# Side-chain swaps in a minibinder against a thioredoxin-dependent peroxiredoxin

The target was a thioredoxin-dependent peroxiredoxin from Betaproteobacteria.

Target sequence: MTRRILARLAAFGLASIGLSPALAALDIGDPVPKFTATAALGGKAFTYSLADALAKGPVVVYFFPAAGTTDCNIEAHAFAEAMEQFEAVGASVIGVSADDIETLKDFSVKQCQSKFPVAADRSKVVIEGFDAVMQTRPDFANRLSYVVAPNGTVAYYYQNLNPDKHVERMLNALKALPKQTAQR

Starting minibinder sequence: QDGDGEFTEEDRRRIFAILRIQRRMLKRRGASSYAEASEADRAFIRDFADRELAALRDKLSDDDIDELLEAL

Predicted structure:
């Protein structure tokens, strides 16, 4: 079949997508997948929409390996304790893992303190779309956090299996965002 | 032709980001290309493209998406 679409993409310059070397993960300035997913908040399931959340402000999307493990509990608690700080800068938070929704309902109450939702990504379509697969344990998400600007692009990311710095790094990145000019 | 509309820089950036993500999806599945991936893996990658490029469907036909994926 013809290479019509590749020629159209190359009309501005050379595009060798099929021939390019391995590209980096989502990087600063890249648009993110605007997913929908089943999520739990305060023990209740609902359909989460990243697009709807971004219409209200920047979003922290954080990935964690498995609900109920020590480091995941520490991180969820830290995000929950900081939710007033996120809200003060107009941000919301969504956690994502490959756990099932019933596991995440309990996690959303006990560890997330009903302060922010967590999305069940059993298929890993969200985890893969954010390049957040744990390389050594591919059934699990990595510990990786993104600040997504309201225009749907990556403003910052931080990857570290140690849970201790994710909240601080997300808050610092949010405070460094250009001020929104949108009227409220 | 439908696909003759000019892509903006924003459109190109979105298309390229999706294709970078999908190349990593193929690599994790041990496929050297989309064409050589299993039927189940191709379906997963196509469904992802359909969702993430939905806003560009005034400029991208089904055949255009197929051509993009066959280049992976």
């Amino acid at each position: 079949m013809t290479r019509r679409i590749l020629a159209r993409l190359a009309a501005f310059g050379l595009a060798s997508i099929g021939l390019s070397p391995a590209l980096a993960a989502l990087d600063i300035g890249d648009p993110v997948p605007k997913f929908t997913a089943t999520a739990a908040l305060g023990g209740k399931a609902f359909t989460y929409s990243l697009a709807d959340a971004l219409a209200k402000g920047p979003v922290v999307v954080y990935f964690f390996p498995a609900a109920g493990t020590t480091d995941c509990n520490i991180e969820a608690h830290a995000f929950a304790e900081a939710m007033e700080q996120f809200e003060a800068v107009g941000a919301s938070v969504i956690g994502v893992s490959a756990d099932d929704i019933e596991t995440l309902k309990d996690f959303s109450v006990k560890q997330c303190q009903s302060k922010f939702p967590v999305a069940a990504d059993r298929s890993k379509v969200v985890i893969e779309g954010f390049d957040a697969v744990m390389q050594t344990r591919p059934d699990f998400a990595n510990r990786l956090s993104y600040v997504v600007a309201p225009n749907g692009t990556v403003a910052y990311y931080y990857q570290n299996l140690n849970p201790d710095k994710h909240v601080e790094r997300m808050l610092n990145a949010l405070k460094a965002l250009p001020k929104q000019t949108a009227q409220r | 032709q439908d696909g003759d509309g000019e892509f903006t820089e924003e459109d190109r950036r979105r298309i390229f980001a999706i294709l970078r993500i999908q190349r990593r999806m193929l690599k994790r599945r041990g496929a050297s290309s989309y064409a050589e991936a299993s039927e189940a893996d191709r379906a997963f990658i196509r469904d992802f493209a359909d969702r993430e490029l939905a806003a560009l469907r005034d400029k991208l036909s089904d055949d255009d998406i197929d051509e993009l994926l066959e280049a992976l």

All structures and outcomes here were predicted by a model, not measured, and real binding may differ.

## Round 1: Ile15 to Pro, Arg28 to Gln, Phe44 to Arg and Glu67 to Ser

These swaps in the binder reduced predicted binding, so the starting design remained the parent sequence. Ile15 had touched target Leu9, Arg28 had formed salt bridges with target Glu128 and Asp131, Phe44 had covered target Val125 and Glu128, and Glu67 had hydrogen-bonded to the target backbone from Arg3 to Ile5. The variant could not be placed reliably. Proline may have disrupted the first helix, though the other swaps also put contacts at risk.

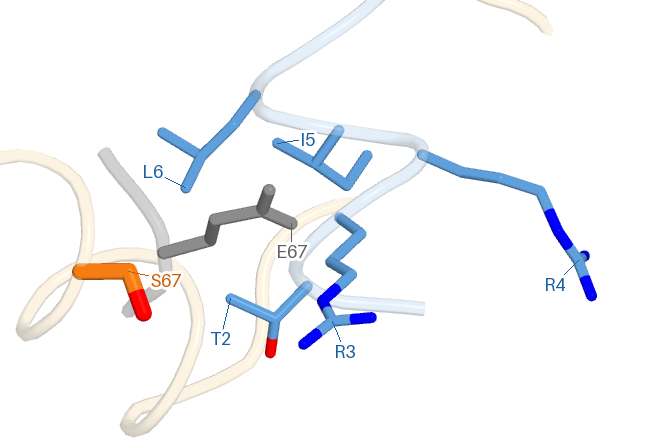
Glu67 to Ser near target Arg3, Arg4 and Ile5, with the old side chain gray, the new one orange and target residues blue. These views use one predicted model apiece and draw its polar contacts as dashes; a bond that most other predictions lack is treated as absent in the text.

## Round 2: Glu52 to Val and Ala55 to Ser

Predicted affinity was lower, and the pair was dropped. Glu52, in the binder's second helix, had rested on target Pro33 and hydrogen-bonded to the backbone of target Lys34, while Ala55 lay in a loop without a lasting contact. With the new binding geometry uncertain, neither swap could be singled out.

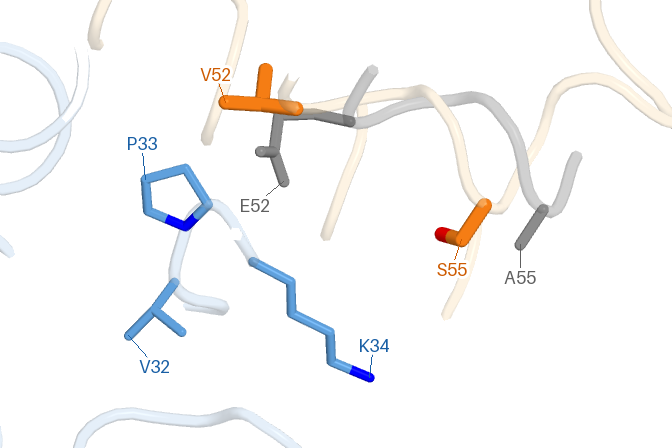
Glu52 to Val and Ala55 to Ser, with target Val32, Pro33 and Lys34.

## Round 3: Arg12 to Ala and Glu67 to Ile

This variant was a poorer predicted binder and was set aside. Arg12 had lain against target Leu9 and Phe12, a reach alanine lacks, and isoleucine has no polar group to replace Glu67's hydrogen bonds to the target backbone. Either loss might have mattered, but the model gave no dependable complex to check.

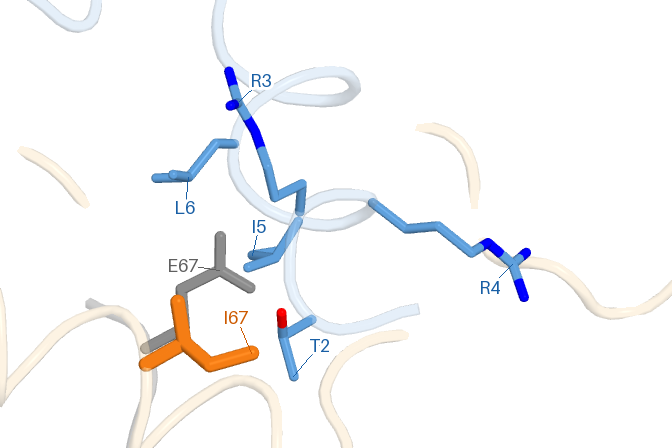
Glu67 to Ile beside target Arg3, Arg4 and Ile5.

## Round 4: Arg12 to Ile and Leu68 to Arg

Predicted binding was reduced, leaving the parent sequence in place. Isoleucine offered a shorter, branched substitute for Arg12 beside target Leu9 and Phe12. In the binder's third helix, arginine put a charge where Leu68 had met target Ile5, plausibly a poor match for that nonpolar neighbor. The new contacts were unresolved.

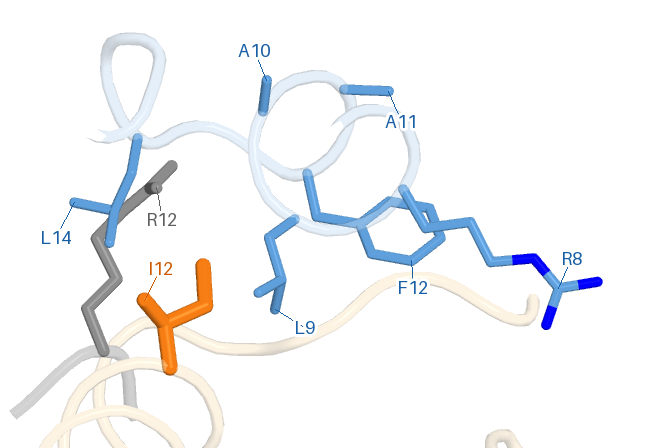
Arg12 to Ile near target Leu9 and Phe12.

## Round 5: Glu9 to Val and Arg13 to Lys

The result was expected to be a weaker binder and was not kept. Glu9 had only grazed target Phe12, and Arg13 had leaned on target Pro31. These modest contacts did not explain why the variant had no clear placement, although valine generally suits a helix less well than glutamate.

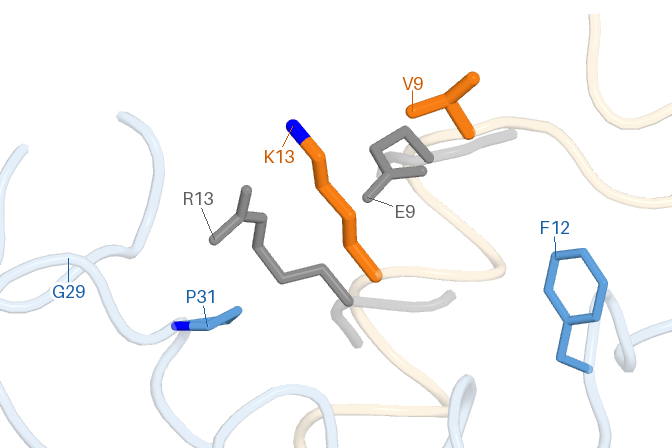
Arg13 to Lys and Glu9 to Val, with target Phe12 and Pro31.

## Round 6: Phe48 to Trp and Glu52 to Asp

Predicted affinity fell, and both swaps were discarded. Phe48 had fitted against target Pro33, Val125 and Gly129, where the larger tryptophan may have been crowded. Aspartate kept the charge of Glu52 but shortened its reach toward target Pro33 and Lys34. The modelled complex was too uncertain to separate these effects.

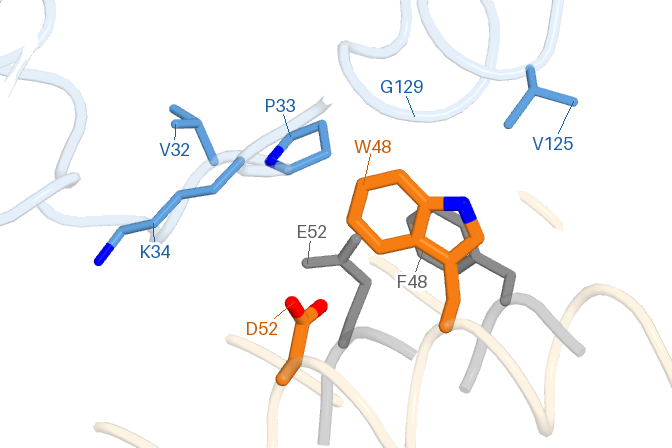
Phe48 to Trp and Glu52 to Asp near target Pro33, Lys34, Val125 and Gly129.

## Round 7: Arg13 to Trp and Arg20 to Met

The pair gave a poorer predicted binder, so the parent sequence stood. Tryptophan added bulk where Arg13 had touched target Pro31, and neutral methionine could not reproduce the salt bridge from Arg20 to target Asp30. Losing that bridge was a plausible cost, though no trustworthy arrangement emerged.

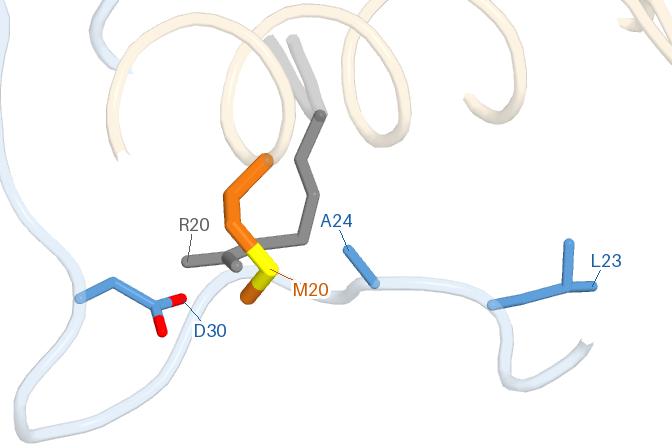
Arg20 to Met beside target Leu23, Ala24 and Asp30.

## Round 8: Gly3 to Tyr and Phe48 to Ala

Predicted binding was reduced, and neither swap was retained. Gly3, in the binder's opening loop, had only brushed target Arg8. Alanine removed the ring that Phe48 had set against target Pro33, Val125 and Gly129. The variant's position was unclear, but together with round 6 it suggested that this patch was sensitive to side-chain size.

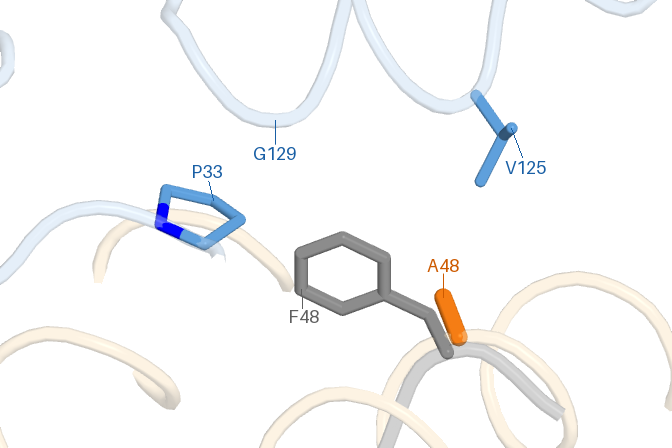
Phe48 to Ala, laid onto the parent sequence's pose, with target Pro33, Val125 and Gly129.

## Round 9: Ala17 to Trp, Arg51 to Trp, Asp64 to Trp and Ala71 to Gln

This combination had lower predicted affinity and was abandoned. Ala17 had sat against target Pro31 and Ala71 against target Leu6, while Arg51 had skimmed target Val125. Asp64 had touched target Ile5 and paired with target Arg8. The model found no convincing fit, perhaps because of the added bulk or the lost charge pair.

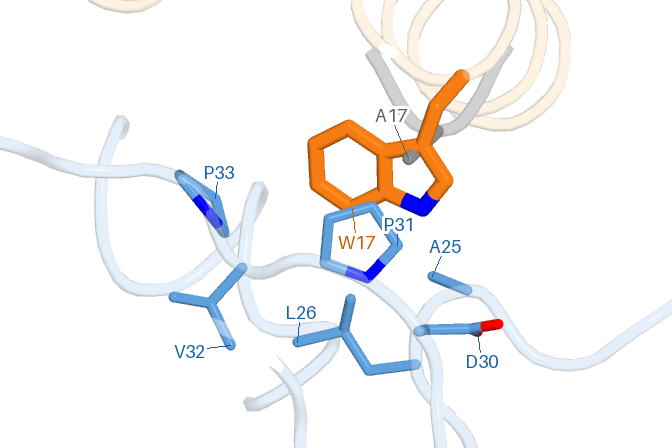
Ala17 to Trp near target Leu26, Asp30, Pro31 and Pro33.

## Round 10: Asp4 to Phe and Arg23 to Ile

A weaker binder was expected from these swaps, and they went no further. Asp4 had made only glancing contact with target Arg8, as had Arg23 with target Gly18 and Leu19. Both became hydrophobic, and the complex was poorly defined. The old contacts offered little explanation.

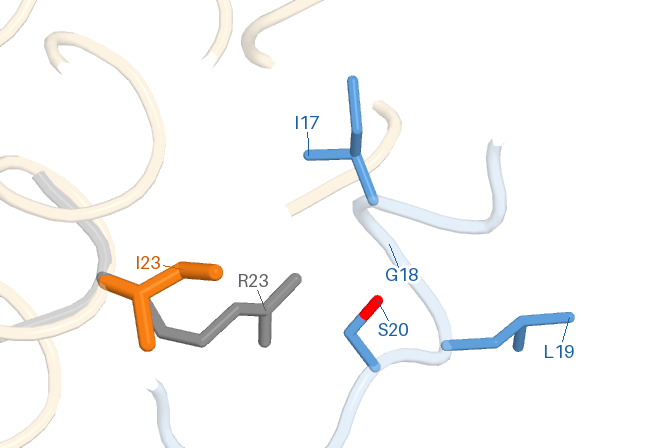
Arg23 to Ile, laid onto the parent sequence's pose, with target Ile17, Gly18, Leu19 and Ser20.

## Round 11: Arg12 to Phe and Ala17 to Leu

Predicted affinity was lower, so the parent sequence stayed. An aromatic ring could in principle suit Arg12's neighbors, target Leu9 and Phe12, but no reliable interface appeared. Leucine, like tryptophan earlier, enlarged Ala17 against target Pro31, where space may have been limited.

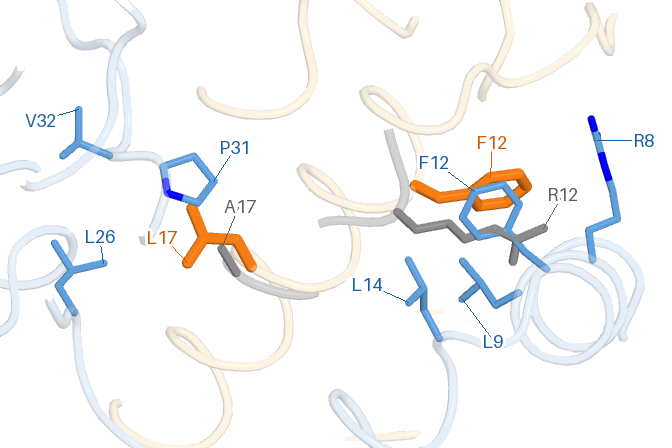
Arg12 to Phe and Ala17 to Leu, with target Leu9, Phe12 and Pro31.

## Round 12: Arg14 to Ala and Ile21 to Arg

The variant was a poorer predicted binder and was dropped. Alanine removed a positive charge near target Lys34, but also most of the side chain with which Arg14 had touched target Pro31. Arginine brought a charge to Ile21's nonpolar seat on target Pro33 and Gly129. That mismatch may have outweighed any relief from repulsion, though the new arrangement was uncertain.

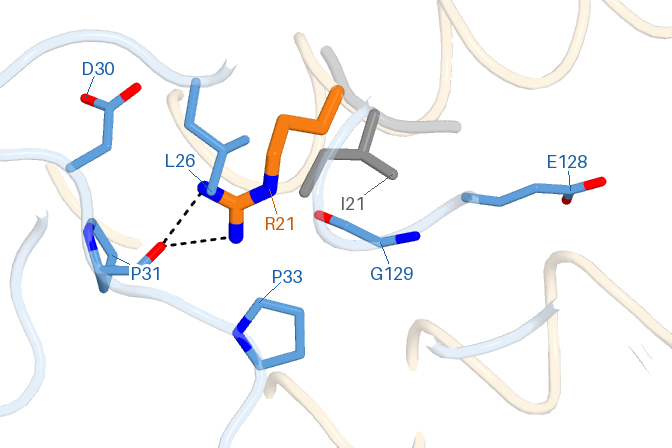
Ile21 to Arg near target Leu26, Pro33 and Gly129.

## Round 13: Asp4 to Gly and Arg14 to Tyr

Predicted binding was greatly improved, and this variant became the parent sequence. Arg14, in the first helix, had held its positive charge close to that of target Lys34. Tyr14 kept the contact with target Pro31, removed the like charge and added a hydrogen bond to the backbone of target Lys34. Gly4 gave up Asp4's faint contact with target Arg8. Elsewhere, Arg12 lost its packing with target Phe12, and Arg24 with target Ala24.

Tyrosine offered the likelier explanation, since it could both pack and hydrogen-bond without repelling the lysine, but the swaps were not tested separately.

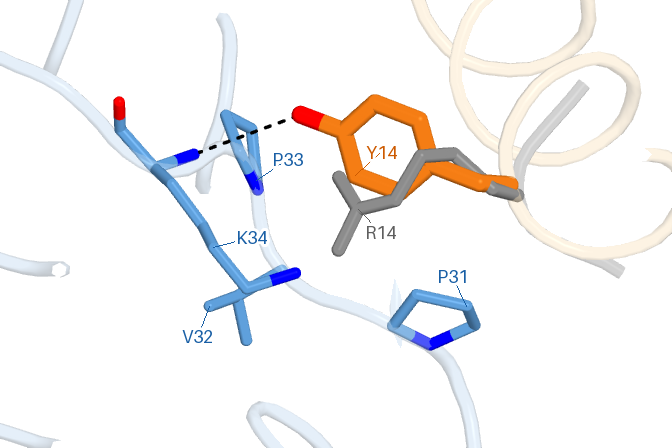
Arg14 to Tyr beside target Pro31, Pro33 and Lys34.

## Round 14: Phe7 to Leu, Asp47 to Ser, Arg51 to Gln and Glu52 to Val

Predicted affinity was higher, and all four swaps entered the parent sequence. Where Arg51 had made no stable contact, Gln51 lay against target Phe35 and hydrogen-bonded to the backbone of target Thr36. Val52 kept Glu52's contact with target Pro33 but not its hydrogen bond. Ser47 lightly touched target Val125, which Asp47 had not, and Leu7 only skimmed target Ile5, Arg8 and Leu9, where Phe7 had packed. Phe44 gained target Lys124, while Leu19 lost target Ile17 and Arg28 lost target Val133.

Glutamine's neutral amide may have supplied a useful new anchor. Glu52 to Val had also appeared in round 2, so its effect probably depended on the surrounding sequence or was outweighed by the accompanying swaps.

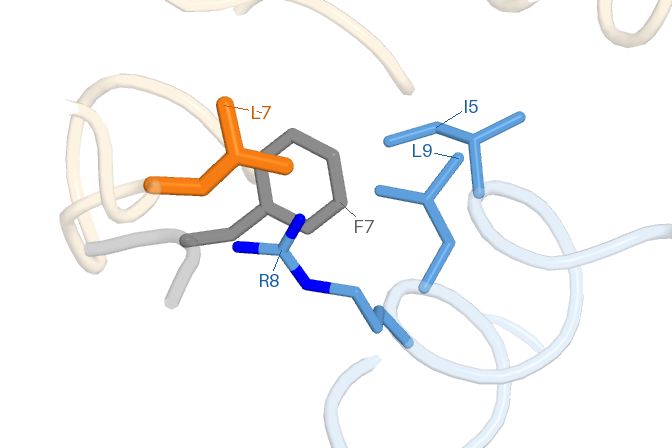
Phe7 to Leu near target Ile5, Arg8 and Leu9.

## Round 15: Gln22 to Met and Arg23 to Gln

This design was expected to be a stronger binder and replaced the parent sequence. Neither old residue had held a steady contact. Met22 made none either, and Gln23 just reached target Ile17. Arg28 regained target Val133 but lost its salt bridge to target Asp131. These small shifts did not account for the gain, which may have come indirectly through the first helix.

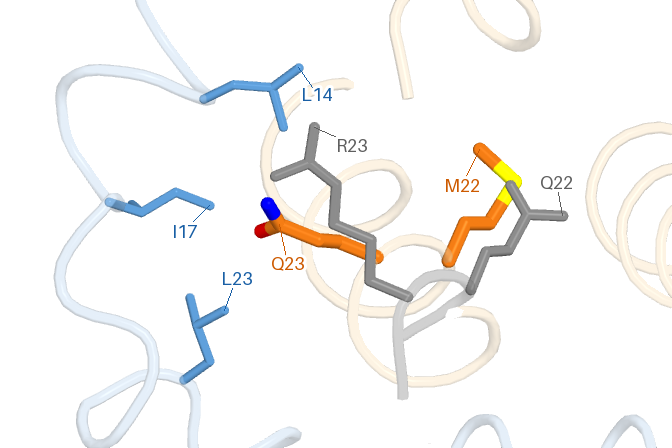
Arg23 to Gln and Gln22 to Met, with target Leu14, Ile17 and Leu23.

## Round 16: Gln1 to Tyr, Ile21 to Leu, Phe44 to Leu and Phe48 to Ile

Predicted binding was sharply reduced, and the parent sequence was kept. Gln1 had no regular partner, but Ile21 had nestled against target Leu26, Pro33 and Gly129. Phe44 had covered target Lys124, Val125 and Glu128, and Phe48 target Pro33, Val125 and Gly129. The replacements at these contacts were still hydrophobic, yet the model could no longer place the binder with confidence, suggesting that shape mattered as well.

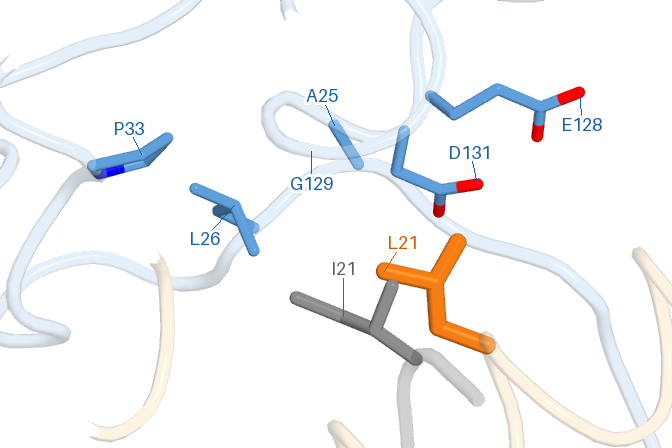
Ile21 to Leu near target Leu26, Pro33 and Gly129.

## Round 17: Asp2 to Glu, Ile18 to Arg, Lys27 to Arg and Leu60 to Phe

The variant was a far poorer predicted binder and was discarded. Asp2 and Leu60 had no persistent contacts in the parent sequence, and Lys27 had only grazed target Ser20. Ile18 had packed against target Pro33, making a long, charged arginine there the leading suspect, although no credible complex was available to confirm it.

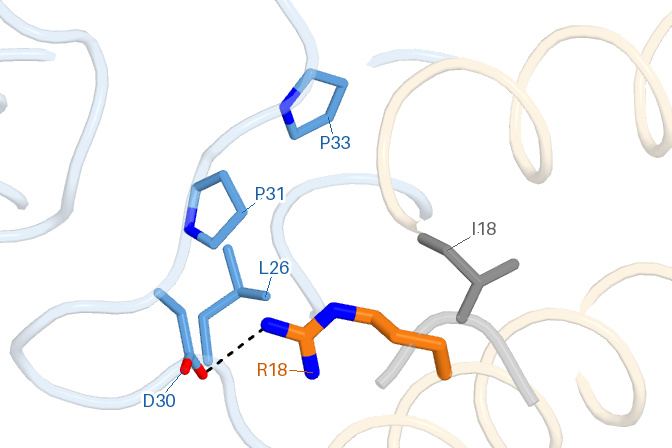
Ile18 to Arg near target Leu26, Pro31 and Pro33.

## The resulting design and what the target wants

The best design came from round 15 and carried the swaps of rounds 13, 14 and 15. Its predicted affinity was far higher than that of the starting design, and its interface was modelled with confidence.

Final sequence: QDGGGELTEEDRRYIFAILRIMQRMLKRRGASSYAEASEADRAFIRSFADQVLAALRDKLSDDDIDELLEAL

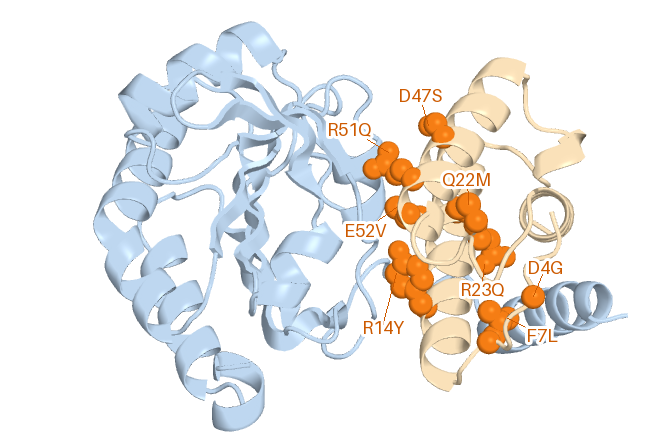
The whole final complex, with the target pale blue, the binder pale orange and side chains that differ from the start as orange spheres.

The predictions favored a well-fitted hydrophobic cluster from the binder's first two helices. Ile18, Ile21, Phe48 and Val52 surrounded target Pro33, small Ala17 met target Pro31, and the rings of Phe44 and Phe48 covered target Val125 and its neighbors. Binder Phe16 and Arg12 lay along the target helix bearing Leu9, Phe12 and Ile17.

Around that cluster, the predictions favored neutral hydrogen-bonding side chains facing the target backbone, with Tyr14 at target Lys34 and Gln51 at target Thr36. Positive charge suited the acidic sites, where Arg20 paired with target Asp30, and Arg28 and Arg29 with target Glu128.

Because every round combined swaps, the lessons for single positions remained inferences. The predictions argued against positive charge at binder position 14, charged residues at 18 or 21, bulk at 17, and replacing the phenylalanines at 44 and 48, even with other hydrophobic side chains.